An 80-residue minibinder against a plant mitotic cyclin

The binder covers a largely helical surface of G2/mitotic-specific cyclin S13-7-like, from Mesangiospermae, where a hydrophobic patch is bordered by polar and charged side chains. Nothing here is measured: all structures and outcomes are computed predictions.

Target sequence: MENMKFFFAELGLMNYKTTISYCPSMLAAASIYAARSTLSKTPLWTQTLQHHIGYSEDQLTECAKQLVSYHLGAAESKLKAIYRKFSSPDRGAVAFFPPARNLLPPTTTDAASSS

Starting binder: DFEEVFEALPEMGIDTMDYDWAGDPEPIIREWNAAVERRYGGDAAKRRRLKRSIRVFVLLMHQMGLVFKKFREAEKEHNQ

Co-folded model of the target and the binder:
């Protein structure tokens, strides 16, 4: 969990659009949400998390979807340095987890986008 | 825009996972600025750019670290 949320946090910080669109507290909360989704934790966002962190699941979904889309393309983009960093066994090899399908649009796969 | 920071950190031997981001960020900024001086001594423009970006980056990581601390508190309640 620790490695996974830092992975998403660094993916978000590398992307300029994310840094201007979301405040740091929302980026952090969305990183946690994306990490829980990727690790198949259920429920994804509890009343306890909402109470402690201050964001509802609905508020985080758009940012978390962006973070997972970055994960999907990370190996082949400017994000590949972060991807390789978190591919290390020392960091739990968290980049090798499949991107969270529930946060990906149905049309983000290369095979699905041809028209 | 932190691309240059992310490229520089491994060259300076710095791992973001080694720090308590919920704690005082100023010692981290001082440590990373010193590493910039040691690693990039021949390029004054790069040192200036990196130091500016590092301050912003570390302060953002600190704000995110405060939220990560709240997450850990929430996990303790869930596990109990």

The patch includes target F6, A9, L13, M14, P24, A28 and I32, and extends toward L49, H52 and I53. The binder's third helix lays M64, V67, F68 and F71 across this surface, while its first helix and nearby loops supply further contacts. Each mutation is made in the binder and compared with the parent, the best design so far.

1. Variant Q63E is predicted to bind about as well as the parent. Glutamine and glutamate are similar in shape, and at this third-helix position both rest against target P24. The added charge brings no evident advantage, and Q63 stays.

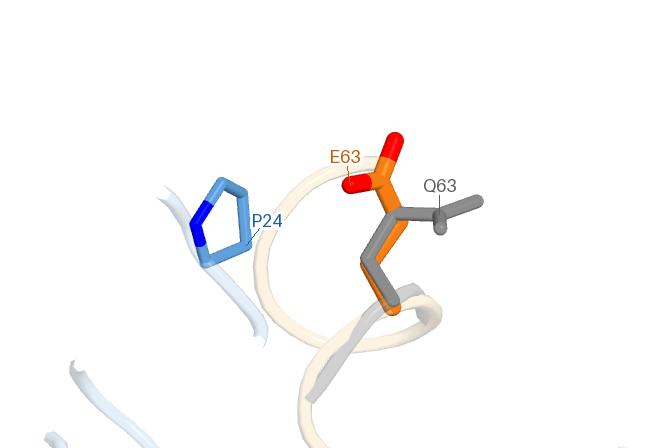
Q63E beside target P24, with the old side chain gray, the new one orange and the target blue. Here and below, any dashes link polar atoms that lie close in one sampled model; some don't hold up in repeat predictions, and the text doesn't count them.

2. E3K, in the first helix, does not move predicted binding. Both side chains lie against target M14, probably through their methylene groups, which would explain why reversing the charge matters so little. The parent keeps E3.

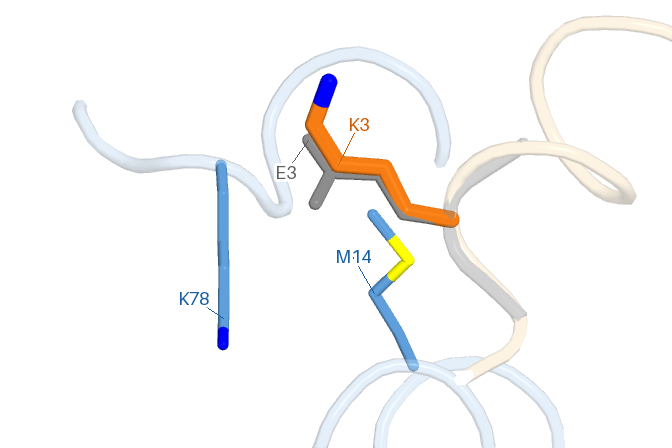
E3K with target M14 and K78.

3. The next design carries E77L, and the predicted verdict is neutral. Late in the third helix, glutamate forms a hydrogen bond with target H52, whereas leucine only grazes that residue. The bond appears dispensable, but the mutation is not kept.

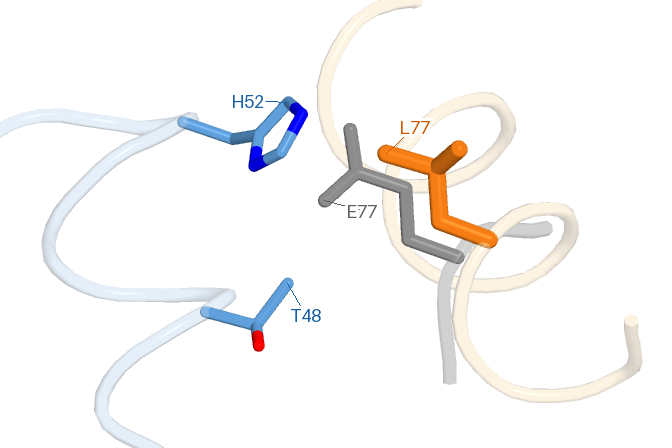
E77L with target T48 and H52.

4. D1Q strengthens predicted binding. At the binder's amino terminus, aspartate scarcely reaches target Y16, while glutamine settles against it. A longer, uncharged side chain is plausibly a better neighbor for the aromatic ring. This design becomes the parent.

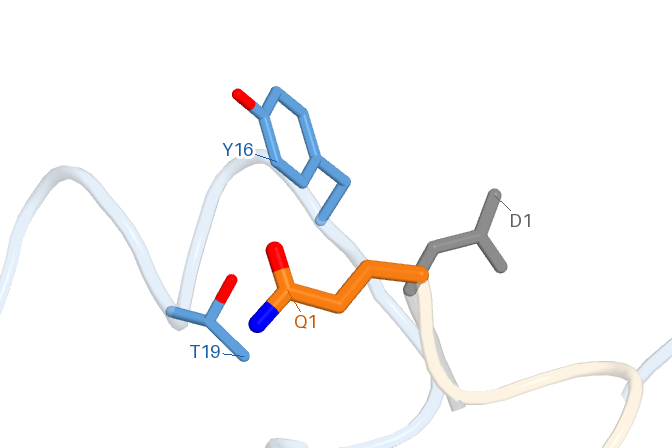
D1Q with target Y16 and T19.

5. For G41P, the computed binding verdict is neutral. Neither residue at this loop position makes lasting contact with the target. Proline restricts the backbone far more than glycine, but no benefit shows, and G41 remains.

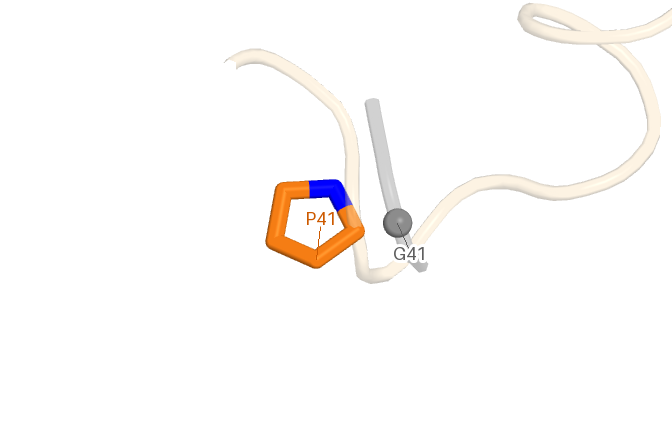
G41P, with no target residue near enough to be drawn.

6. Variant F2W behaves as a compromised binder in the prediction. Both rings, in the amino-terminal loop, meet target L13, so the contacts do not explain the loss. The larger indole may simply fit less comfortably. Binder F2 is retained.

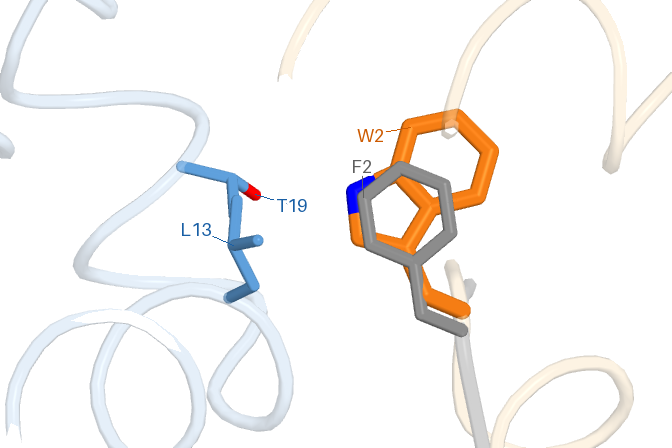
F2W with target L13 and T19.

7. M17R, in the loop after the first helix, makes no real difference to modelled binding. Methionine lies against target N3, F6 and F86; arginine leaves these for a salt bridge with target D90. Neighboring binder T16 also loses its hydrogen bonds to target E10 and K85. The gains and losses may cancel, and M17 stays.

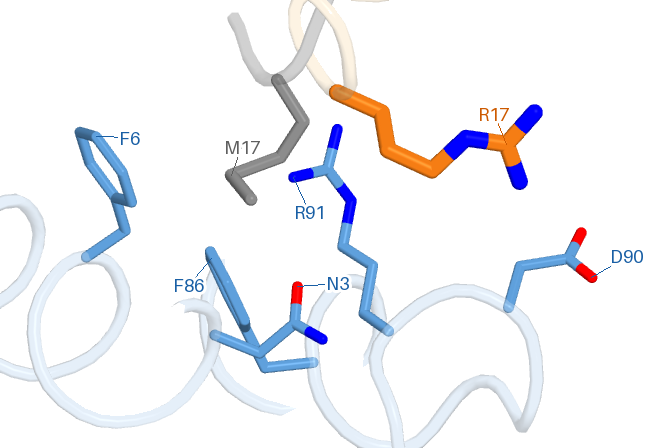
M17R with target N3, F6, F86, D90 and R91.

8. R72G receives a predicted verdict of neutral. This third-helix arginine pairs with target E2 in the starting design, but in the parent it sits near the like charge of target K5. Glycine has no steady partner on the target. Such mixed surroundings suggest that the arginine contributes little overall. The parent is unchanged.

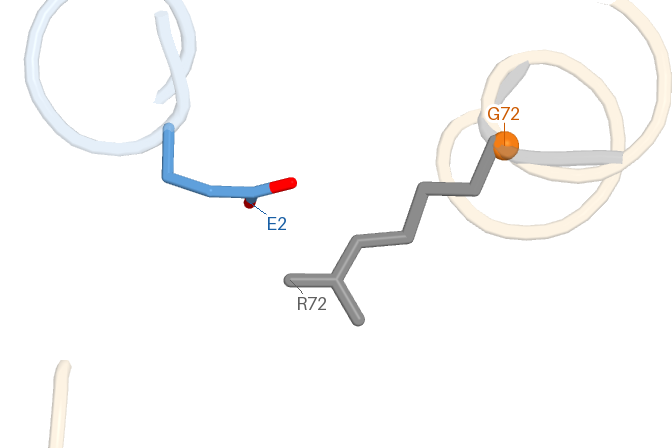
R72G with target E2.

9. T16L strengthens modelled binding. The loop threonine's hydrogen bonds to target E10 and K85 give way to leucine packing against target F6 and E10. Elsewhere, binder M17 gains contact with target E2 and binder E77 with target T48, while binder M61 loses target F6 and L13. Covering nonpolar surface is probably worth more here than hydrogen bonds for which water competes. L16 is carried forward alongside Q1.

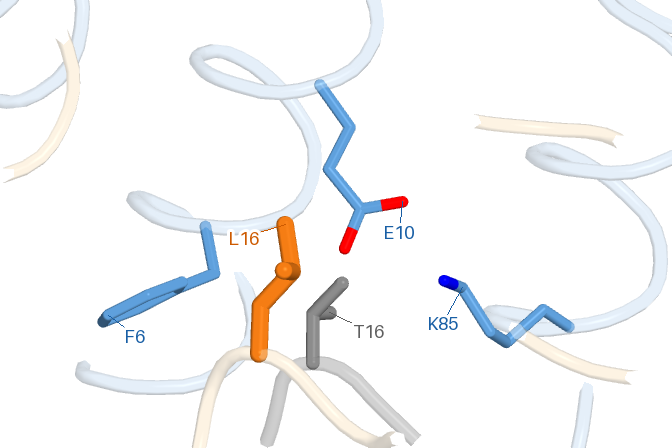
T16L with target F6, E10 and K85.

10. With R48A, the predicted verdict on binding is neutral. Although the position belongs to the third helix, neither arginine nor alanine consistently engages the target, so shortening the side chain removes no steady interaction. R48 remains.

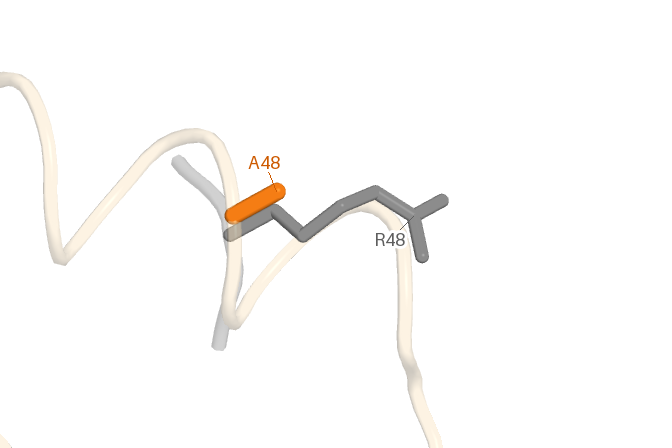
R48A, with no target residue close enough to appear.

11. Variant F6W is predicted to be a severely compromised binder. From the first helix, binder F6 nestles among target E10, L13, M14 and I82. Tryptophan keeps E10 and M14 but loses L13 and I82. The site seems matched to a phenyl ring, with the bulkier indole unable to seat as well. The mutation is dropped.

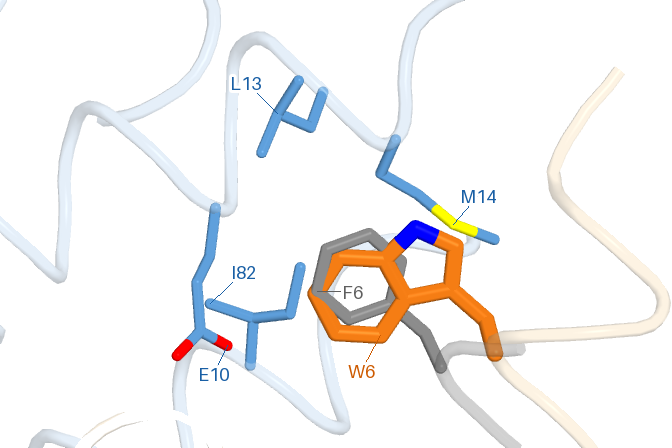
Binder F6W with target E10, L13, M14 and I82.

12. L16F impairs computed binding. Phenylalanine touches target F6 and E10 as leucine does, but binder M17 trades target E2 for F86, and binder F57 loses target L13. Since leucine outperforms both threonine and phenylalanine, the position appears to suit a medium aliphatic group, whereas a rigid ring may disturb nearby packing. L16 stays.

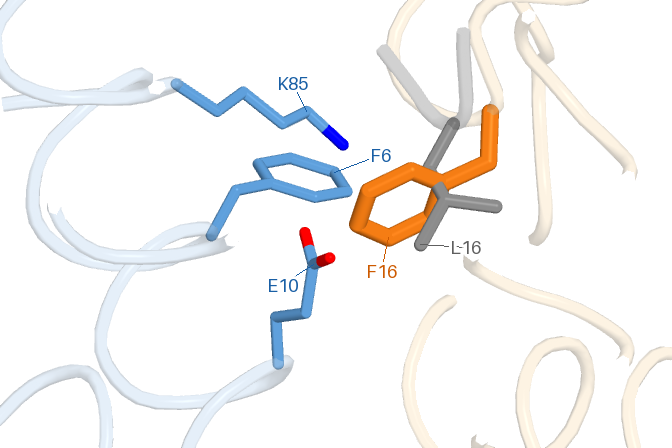
L16F with target F6, E10 and K85.

13. The next mutation is H78D, and the predicted verdict is a gain. Near the end of the third helix, histidine has no persistent contact with the target. Aspartate sits against target T48 and forms a hydrogen bond with it, and binder A74 now meets T48 too. The short carboxylate, a good acceptor, may secure this end of the helix. D78 joins Q1 and L16 in the parent.

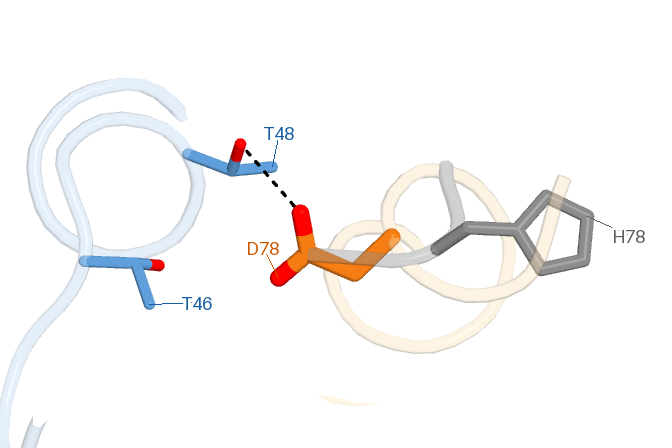
H78D with target T46 and T48.

14. F6D greatly weakens predicted binding. The parent's ring covers target E10, L13 and M14; aspartate retains packing only with M14 and brings its negative charge close to E10. Binder E3, L16 and V67 also lose their respective contacts with target M14, F6 and A29, although binder F57 gains M14. Lost hydrophobic burial and charge repulsion probably act together. The phenylalanine is kept.

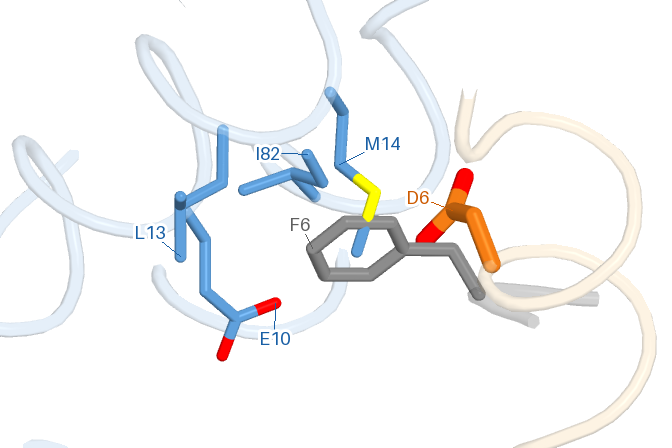
Binder F6D with target E10, L13, M14 and I82.

15. Turning to E75D, the modelled binding verdict is neutral. This third-helix glutamate merely brushes target M1, and aspartate approaches target R36 just as faintly. Binder D78 picks up a contact with target T46 without evident benefit, so E75 stays.

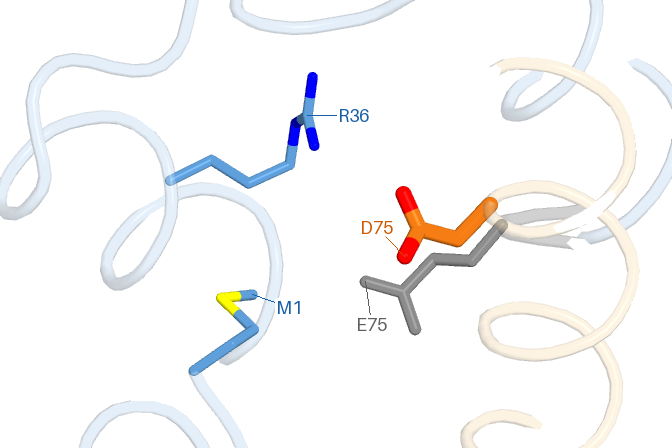
E75D with target M1 and R36.

16. Variant L60Y is expected to bind less well than the parent. Tyrosine preserves the third-helix leucine's contacts with target L13 and P24, reaches target L27 and forms a hydrogen bond with the backbone of target Y22. Meanwhile, binder M17 gains target F86 and binder L16 loses target F6. The local contacts do not explain the decline, though accommodating the ring may cost packing elsewhere. L60 is retained.

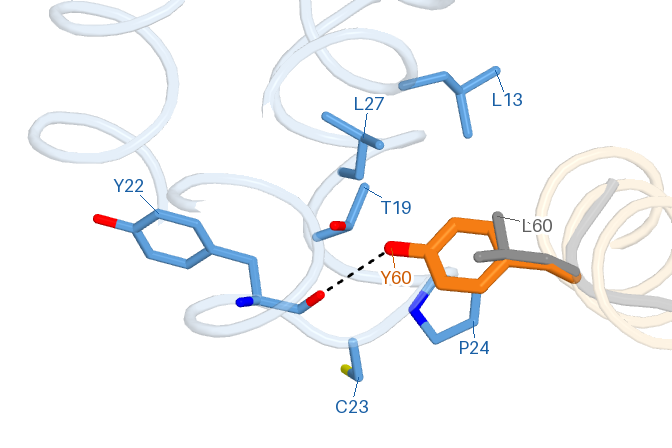
L60Y with target L13, T19, Y22, C23, P24 and L27.

The best design overall is D1Q/T16L/H78D. It is predicted to bind far better than the starting design, and its interface is modelled with confidence.

Final binder: QFEEVFEALPEMGIDLMDYDWAGDPEPIIREWNAAVERRYGGDAAKRRRLKRSIRVFVLLMHQMGLVFKKFREAEKEDNQ

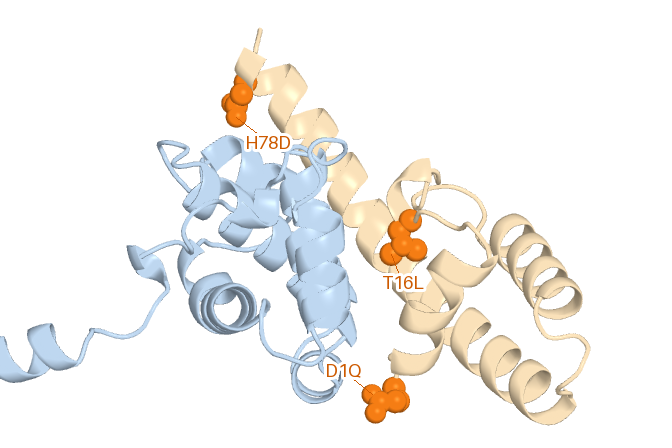
The final complex, with the target pale blue, the binder pale orange and the side chains changed by D1Q/T16L/H78D as orange spheres.

The predictions favor a binder that covers this cyclin's hydrophobic patch with closely fitting side chains. Binder F6, against target E10, L13 and M14, is the most sensitive position tested, strongly preferring phenylalanine to either a larger ring or an acid. Binder M64, V67, F68 and F71 form the hydrophobic face of the third helix, though their importance is inferred from contacts alone. Around this core, the predictions favor phenylalanine at binder position 2, leucine at 16 and 60, glutamine at 1 to reach target Y16, and aspartate at 78 to bond with target T48.

Changing the charge at binder positions 3, 17, 63, 72 or 77 offers no predicted gain, nor do the mutations away from the interface. The changes to avoid are a negative charge at binder position 6, beside target E10, and extra aromatic bulk at binder positions 2, 6, 16 and 60.